# Side-chain replacements in a minibinder against a pentapeptide repeat protein

The binder covered a surface of a pentapeptide repeat-containing protein from Anaerolineae that ran from a helical stretch near the N-terminus across the neighbouring loops. This surface was largely acidic, with exposed aromatic rings and an arginine among the carboxylates. The 89-residue starting design met it with two helices and the loop after the second.

Target sequence: MTVDEFLDKYYEGENNFEGVDLSGQNLEGLRLTDLNFSGANFAGANLEGAFLEGANLTNANLSGANLRGAELDRTNLTGANTAGANFDGAFFSSTIMPDGSVK

Starting binder: SKKIKKERMLEALRGLMKRALRVAKKAELGEWDDIFERIERIAKLLRRPKIGKKIVKEAKKKVKDPEDGIKKLKEVFEKYLKEAEEEED

Predicted starting complex, target first:
């Protein structure tokens, strides 16, 4: 799925993006708040400064993703693969981490 | 459907403002061109390139130094967000 296809569905009111493949896509600064990305593939994606508050990223693949400055308040990362992901300057508050702990 | 699209567009543009202002708070002299490039690029990703161009054009006129620039950038953003909110689609 391209970022353009994602935005088409998003602007039509879709909230469920379970299992979508957005690997390598440029999602910088996008508002992804409260969306369901369970099992989604974000490998190598650019999520710098993305608004992910309340998003469901359970079991998502974030390997190698750029999450610099991303807003992760209340984000659920349970079971997510974060190997090689960059969280520098990301905002955590009540965030469920990949191991299930709360940050 | 048209109402949801407009709401999502406005919220996305408000997110762009929040991000731009956050980056600007850490900006040093000479970094404002990068802020303006980010505004235009993200506005294009949000499918509103004309709003992004208007914000940057007006902000460049008003932002003369970093100390006052954040307030003026916010004022320019709020002006064009209000115009976008009042548009009919």
């Amino acid at each position: 799925m391209t970022v353009d296809e994602f935005l088409d569905k998003y602007y039509e009111g879709e909230n469920n993006f379970e299992g979508v493949d957005l690997s390598g896509q440029n999602l910088e600064g996008l508002r992804l708040t409260d969306l369901n990305f369970s099992g989604a593939n974000f490998a190598g994606a650019n999520l710098e400064g993305a608004f992910l508050e309340g998003a469901n990223l359970t079991n998502a693949n974030l390997s190698g993703a750029n999450l610099r400055g991303a807003e992760l308040d209340r984000t659920n990362l349970t079971g997510a693969n974060t190997a090689g992901a960059n969280f520098d300057g990301a905002f955590f508050s009540s965030t469920i981490m990949p191991d299930g702990s709360v940050k | 459907s048209k109402k949801i699209k407009k709401e999502r567009m406005l919220e996305a543009l408000r997110g762009l403002m929040k991000r731009a202002l956050r980056v600007a708070k850490k900006a040093e002299l000479g970094e404002w061109d990068d802020i303006f490039e980010r505004i235009e690029r993200i506005a294009k990703l949000l499918r509103r390139p004309k709003i992004g161009k208007k914000i940057v054009k007006e902000a460049k006129k008003k932002v003369k130094d970093p100390e006052d620039g954040i307030k003026k950038l916010k004022e320019v953003f709020e002006k064009y967000l209000k115009e976008a909110e009042e548009e009919e689609d």

All structures and rankings here were computed, not measured. Each candidate was made from the best design so far, called the parent, and compared with it. Replacements always refer to the binder.

## 1. K5D

K5D, in helix 1, ranked lower than the parent. The lysine had rested against target Y11, whereas the aspartate variant had no reliable predicted pose. A short, negative side chain probably offered the ring less surface and suited the acidic surroundings poorly.

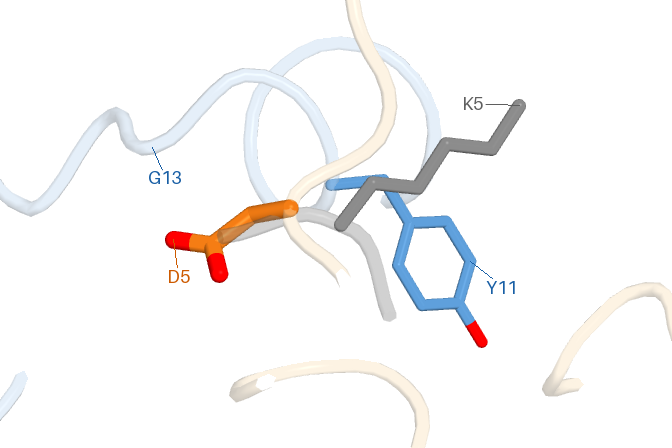
K5D beside target Y11 and G13, with the old side chain in gray, the new one in orange and target residues in blue. Throughout, dashed lines are the polar contacts of just the one model drawn; a bond that most other predictions lack is treated as absent in the text.

## 2. M9L, A12L and L45F

Combining M9L and A12L in helix 1 with L45F in helix 2 lowered the ranking. Binder M9 had packed against target Y11, A12 had grazed target Y11 and R31, and L45 had grazed target L7, N26 and E28. The variant could not be placed with confidence. Added bulk may have crowded the interface, but no single replacement could be blamed.

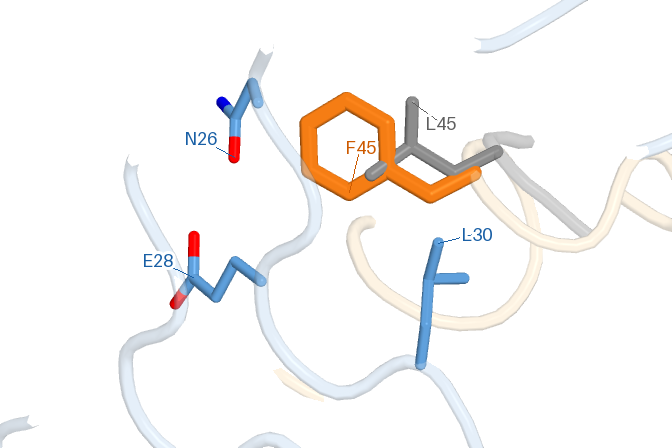
L45F with target N26, E28 and L30.

## 3. I42K

The helix 2 replacement I42K ranked lower. Isoleucine had packed against target E28, and although lysine could in principle pair with that glutamate, no dependable pose emerged. Binder R38 and R41 already engaged it, so a compact nonpolar side chain may have been more useful than another positive charge.

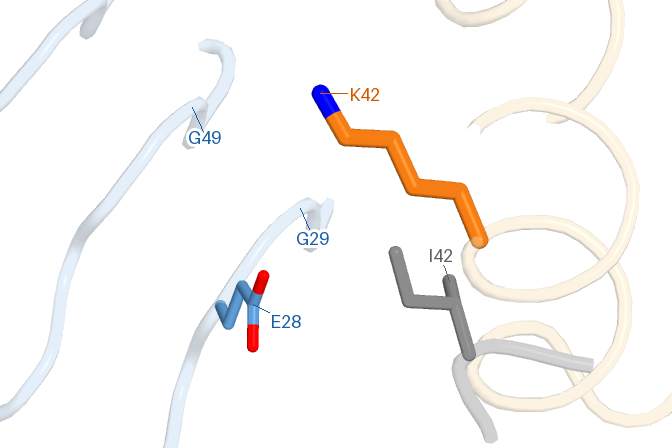
I42K with target E28, G29 and G49.

## 4. R8Q

With R8Q in helix 1, the candidate ranked below its parent. The arginine had hydrogen-bonded to the backbone of target Y10 and E14 and to target N15, while lying against target Y10, Y11 and G13. Glutamine, shorter and with fewer hydrogen-bond donors, presumably could not sustain this network, and the predicted pose became uncertain.

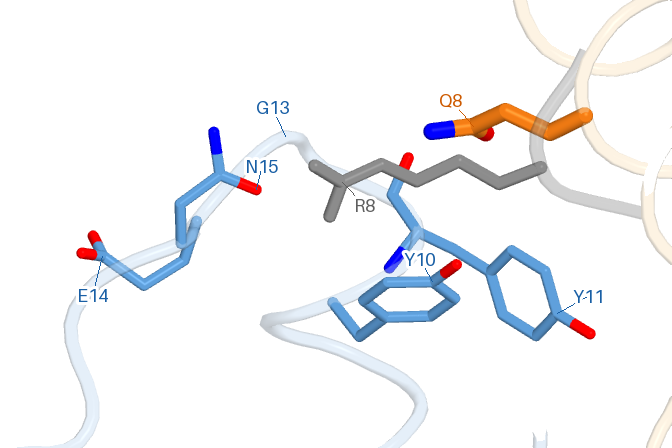
R8Q with target Y10, Y11, G13, E14 and N15.

## 5. R8M, K18L and R41G

R8M and K18L in helix 1, together with R41G in helix 2, ranked lower. The new side chains could supply neither the hydrogen bonds of binder R8 nor the salt bridges from binder K18 to target E71 and from binder R41 to target E28. No convincing pose was found, and the three effects could not be separated.

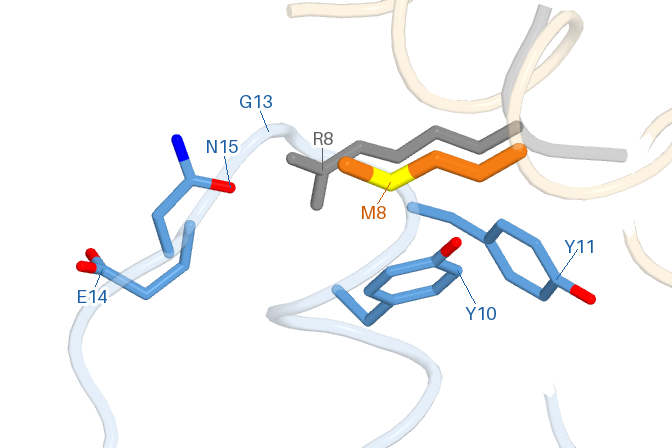
R8M, laid onto the parent's pose, with target Y10, Y11, G13, E14 and N15.

## 6. K5R

K5R ranked about level with the parent and was not retained. Arginine lay against target Y11 just as lysine had. Together with the aspartate result, this suggested that either long, positive side chain suited the position.

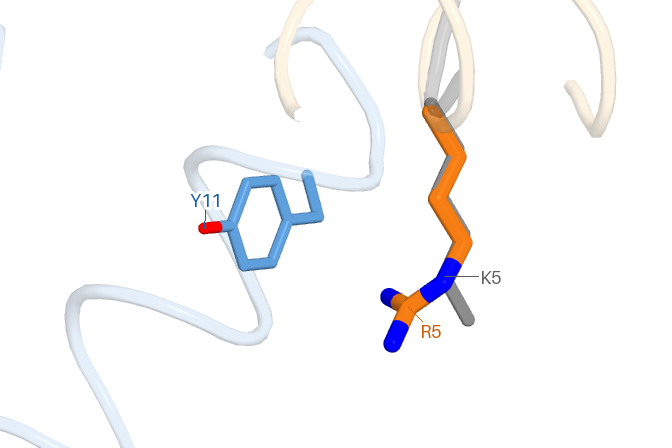
K5R with target Y11.

## 7. A12E

The ranking fell with A12E in helix 1. Alanine had made only slight contact with target Y11 and R31. A glutamate might have been expected to pair with that arginine, but the variant lacked a trustworthy pose, and the contacts did not show why.

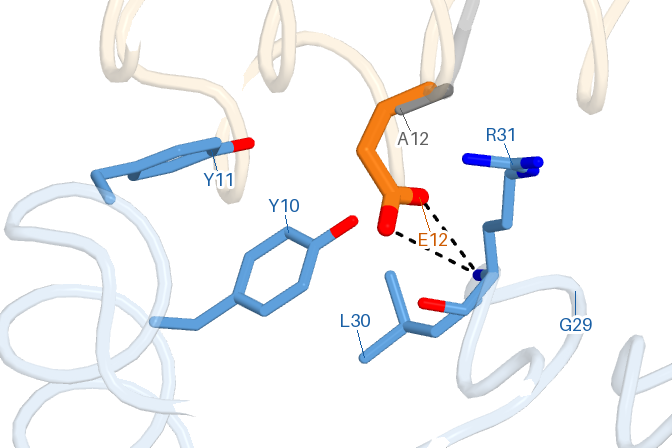
A12E with target Y10, Y11, G29, L30 and R31.

## 8. R19Y

R19Y, in helix 1, ranked far higher and became the parent. Arginine had formed salt bridges with target E28 and E48. Tyrosine instead hydrogen-bonded to target E28 and packed against it and target G29, G49 and F51. Binder L45 also gained packing against target V3 and L30.

Glycines leave the backbone exposed, so a flat ring could plausibly settle close to these loops while its hydroxyl kept a polar link. That fit appeared to outweigh the lost salt bridges.

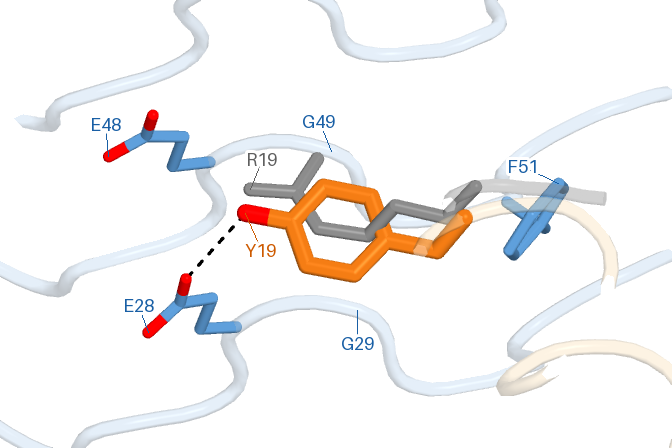
R19Y with target E28, G29, E48, G49 and F51.

## 9. M9L

Tested alone, M9L ranked lower than the new parent. Methionine had packed against target Y11, but leucine only brushed it. The branched side chain probably followed the ring less well than the longer, more flexible methionine.

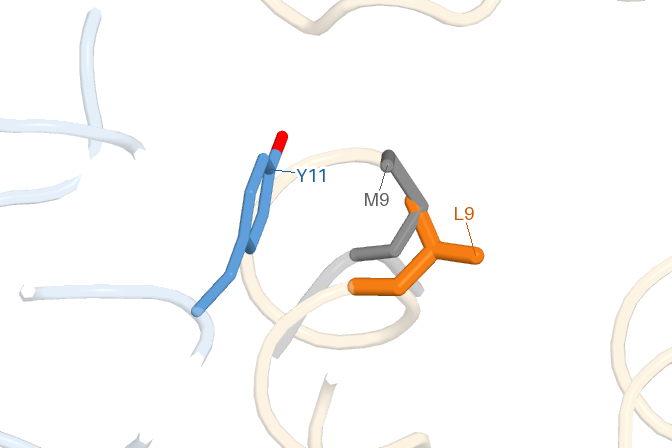
M9L with target Y11.

## 10. Y19R, R38K and I42V

A candidate carrying Y19R, along with R38K and I42V in helix 2, ranked far lower. The restored arginine bridged to target E48 but lacked tyrosine's contacts with target E28, G29 and F51. Binder K38 kept only the E48 member of the two salt bridges to the target, while V42 still packed against target E28 and added G29. Binder L45 lost its packing against target V3 and L30. Reversing candidate 8 was a likely contributor, though it was not isolated here.

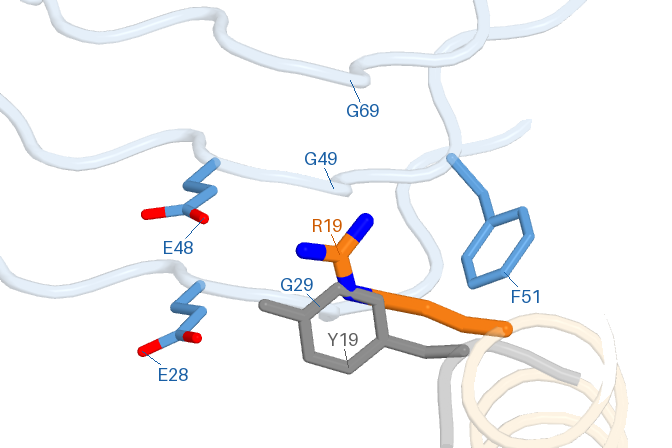
Y19R with target E28, G29, E48, G49 and F51.

## 11. E11V

E11V in helix 1 ranked far below the parent. The glutamate had lain against target R31, and with valine the complex could no longer be modelled confidently. Valine removed a complementary charge and is also less suited to a helix; either could have mattered.

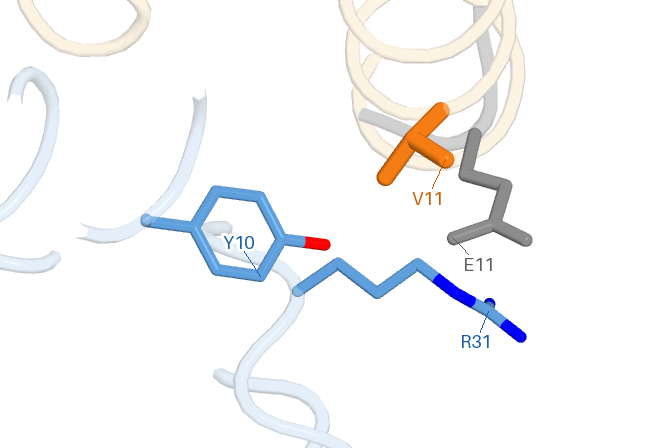
E11V, laid onto the parent's pose, with target Y10 and R31.

## 12. R8K, Y19K and E67K

Three lysine replacements, R8K, Y19K and E67K, together ranked far lower. Binder E67, in a loop, had made no consistent target contact, whereas R8 had held a hydrogen-bond network and Y19 had covered target G29, G49 and F51. No reliable pose remained. Lysine has neither a guanidinium group nor a ring, making the two interface replacements the likelier causes.

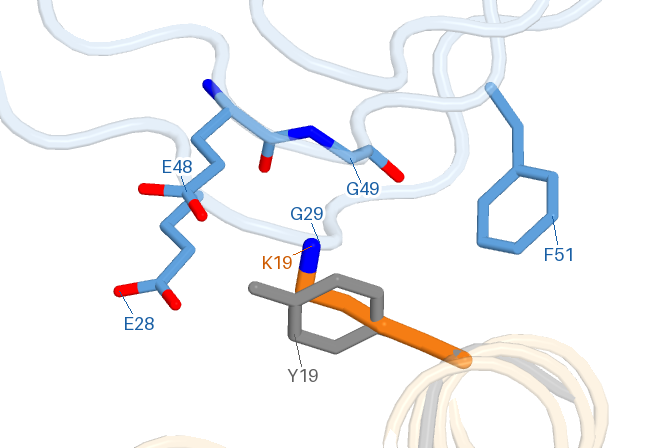
Y19K, laid onto the parent's pose, with target E28, G29, E48, G49 and F51.

## 13. R41L

R41L lowered the ranking. The arginine's salt bridge to target E28 gave way to glancing contacts with target N26 and E28, and binder L45 no longer packed against target V3 and L30. The salt bridge may therefore have helped to seat this part of helix 2.

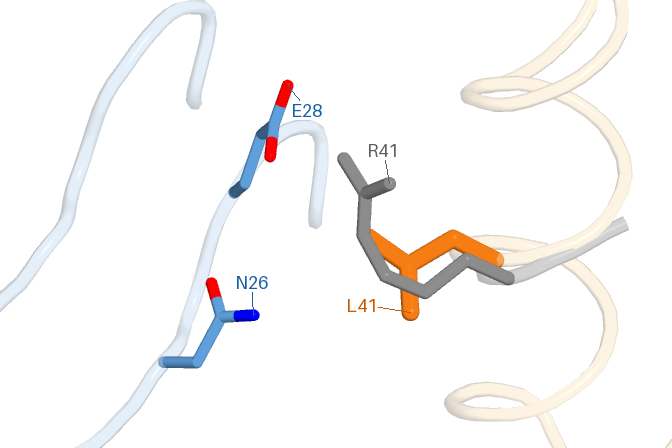
R41L with target N26 and E28.

## 14. G15D

The helix 1 replacement G15D ranked higher and was carried forward. Glycine had scarcely reached target F51. Aspartate packed against target F51 and R31 and formed a salt bridge with the latter. It apparently filled unused space while placing a negative charge beside a positive spot on this acidic surface.

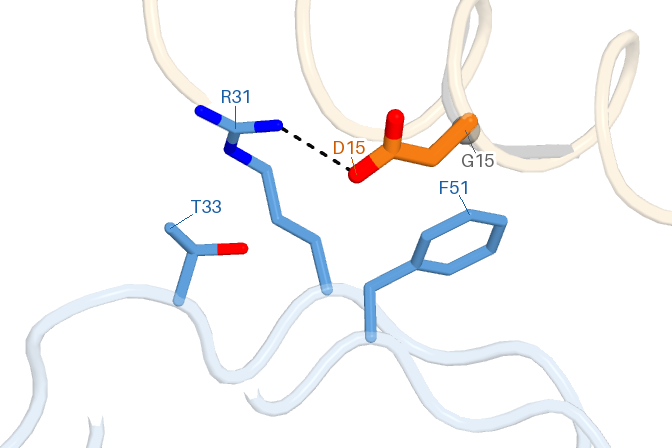
G15D with target R31, T33 and F51.

## 15. M9L

On the parent containing D15, M9L again ranked lower. This time leucine did pack against target Y11, but binder R47 lost its salt bridge to target D4. Contact with the ring was thus not sufficient. Leucine may have shifted the binder slightly, although the contacts did not establish how.

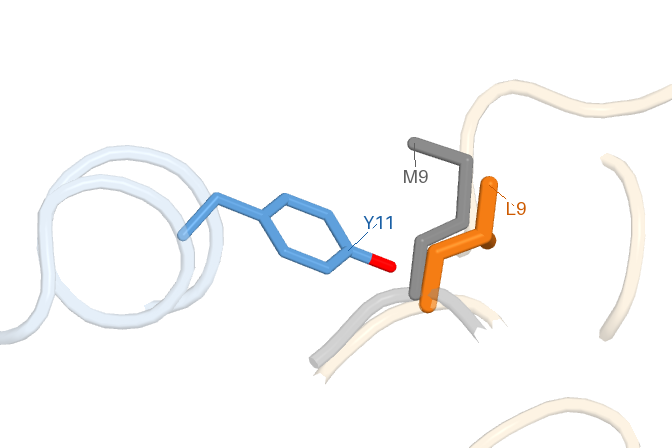
M9L with target Y11.

## 16. K5R, A12Q and V63T

K5R and A12Q, combined with V63T in helix 3, ranked higher, and all three passed into the next parent. Binder position 5 still packed against target Y11, and position 63 had no lasting target contact before or after. Where alanine had made only marginal contact, glutamine packed against target Y10 and R31 and hydrogen-bonded to the backbone of R31.

A12Q was the most plausible source of the gain, since K5R had been neutral earlier, but it was not tested alone. Unlike the glutamate of candidate 7, a neutral amide can donate a hydrogen bond to a backbone carbonyl.

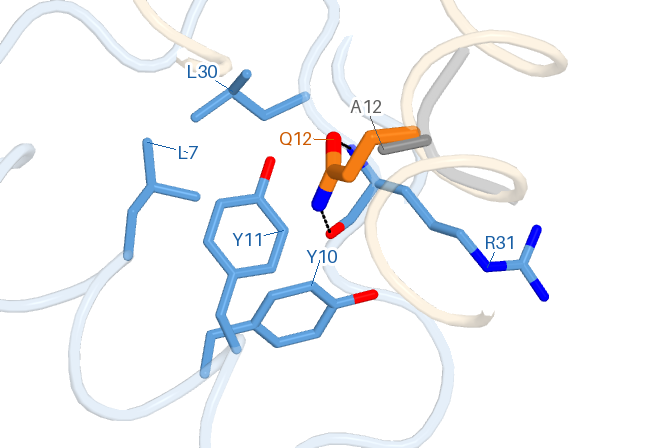
A12Q with target L7, Y10, Y11, L30 and R31.

## 17. K25A

K25A in helix 1 left the ranking essentially unchanged, and the parent was kept. Neither side chain made steady contact with the target, consistent with a position outside the interface.

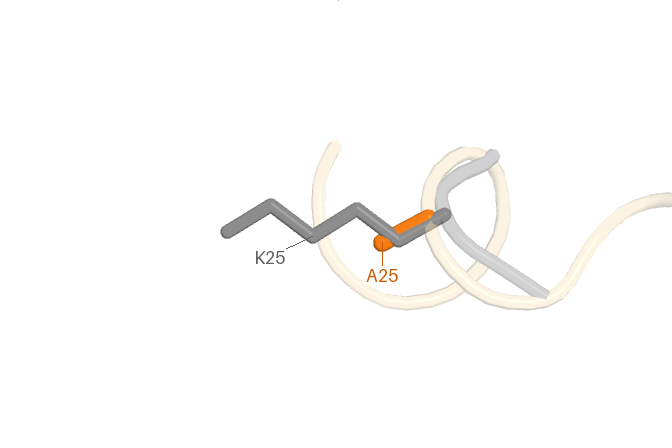
K25A, with no target residue close enough to be drawn.

## 18. I4Y, Q12L and L45Y

Together, I4Y and Q12L in helix 1 and L45Y in helix 2 ranked far lower. Binder position 4 remained at the fringe of the interface. Binder L12 packed against target Y10, Y11 and R31 but could not make glutamine's backbone hydrogen bond. Binder Y45 only skimmed target L7 and N26, whereas leucine had packed against target V3, L7 and L30. Both losses were plausible causes, and their shares remained unknown.

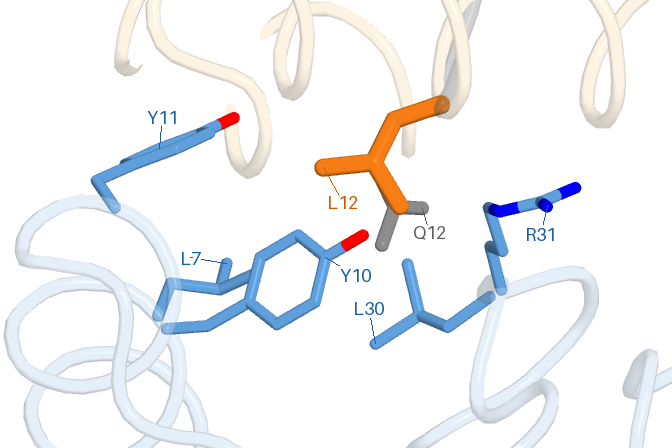
Q12L with target L7, Y10, Y11, L30 and R31.

## 19. I70E

I70E, in helix 4, ranked about the same as the parent and was not adopted. Neither residue engaged the target consistently, so the new charge probably had little bearing on the interface.

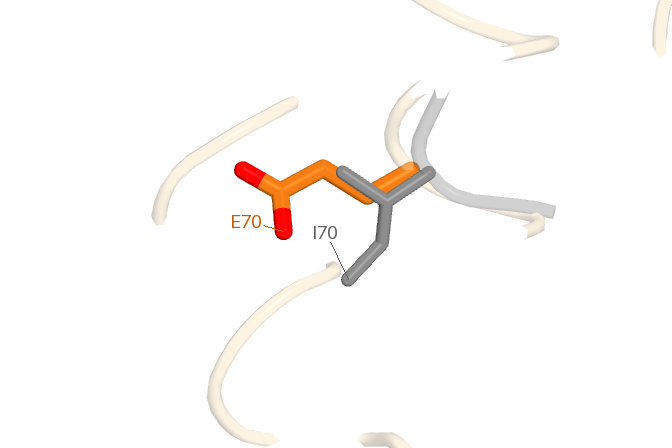
I70E, with no target residue near enough to be drawn.

## The final design and what the target favors

Candidate 16 was the best design overall. It carried K5R, A12Q, G15D, R19Y and V63T, ranked far higher than the start and had a confidently predicted interface.

Final binder: SKKIRKERMLEQLRDLMKYALRVAKKAELGEWDDIFERIERIAKLLRRPKIGKKIVKEAKKKTKDPEDGIKKLKEVFEKYLKEAEEEED

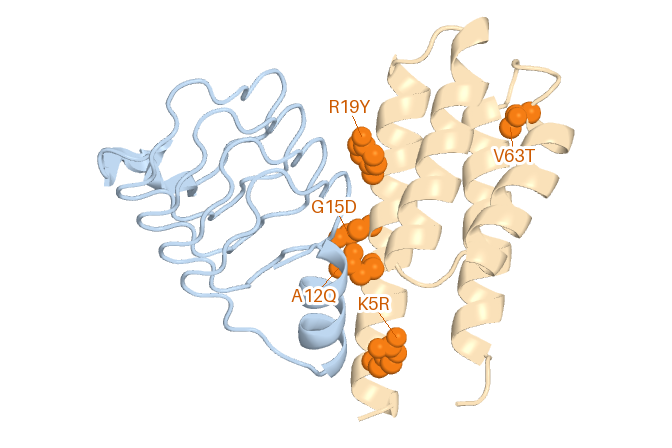
The final complex, with the target in pale blue, the binder in pale orange and side chains that differ from the start as orange spheres.

Along binder helix 1, the predictions favored lysine or arginine at position 5 and methionine at 9, both against target Y11, and arginine at 8 for its hydrogen-bond network. Target R31 was best met by acidic residues at binder positions 11 and 15, both salt-bridged to it in the final model, and probably by glutamine at 12. The largest gain came from tyrosine at 19, lying over target G29, G49 and F51.

In helix 2, the predictions favored arginine at 41 and isoleucine at 42 beside target E28, and were consistent with leucine at 45 against target V3, L7 and L30. The final model also retained salt bridges from binder R22 to target E71, R38 to target E28 and E48, and R47 to target D4 and D8, as well as a backbone hydrogen bond from binder L46 to target Y11. None of these was tested on its own.

The single replacements to avoid, by these predictions, were aspartate at binder position 5, glutamine at 8, leucine at 9 or 41, valine at 11, glutamate at 12 and lysine at 42. Aromatic residues at 45 and leucine at 12 also appeared only in lower-ranked candidates, though always with other changes. Despite the target's acidity, the predictions favored charges matched to local partners, combined with close packing, over positive charge alone.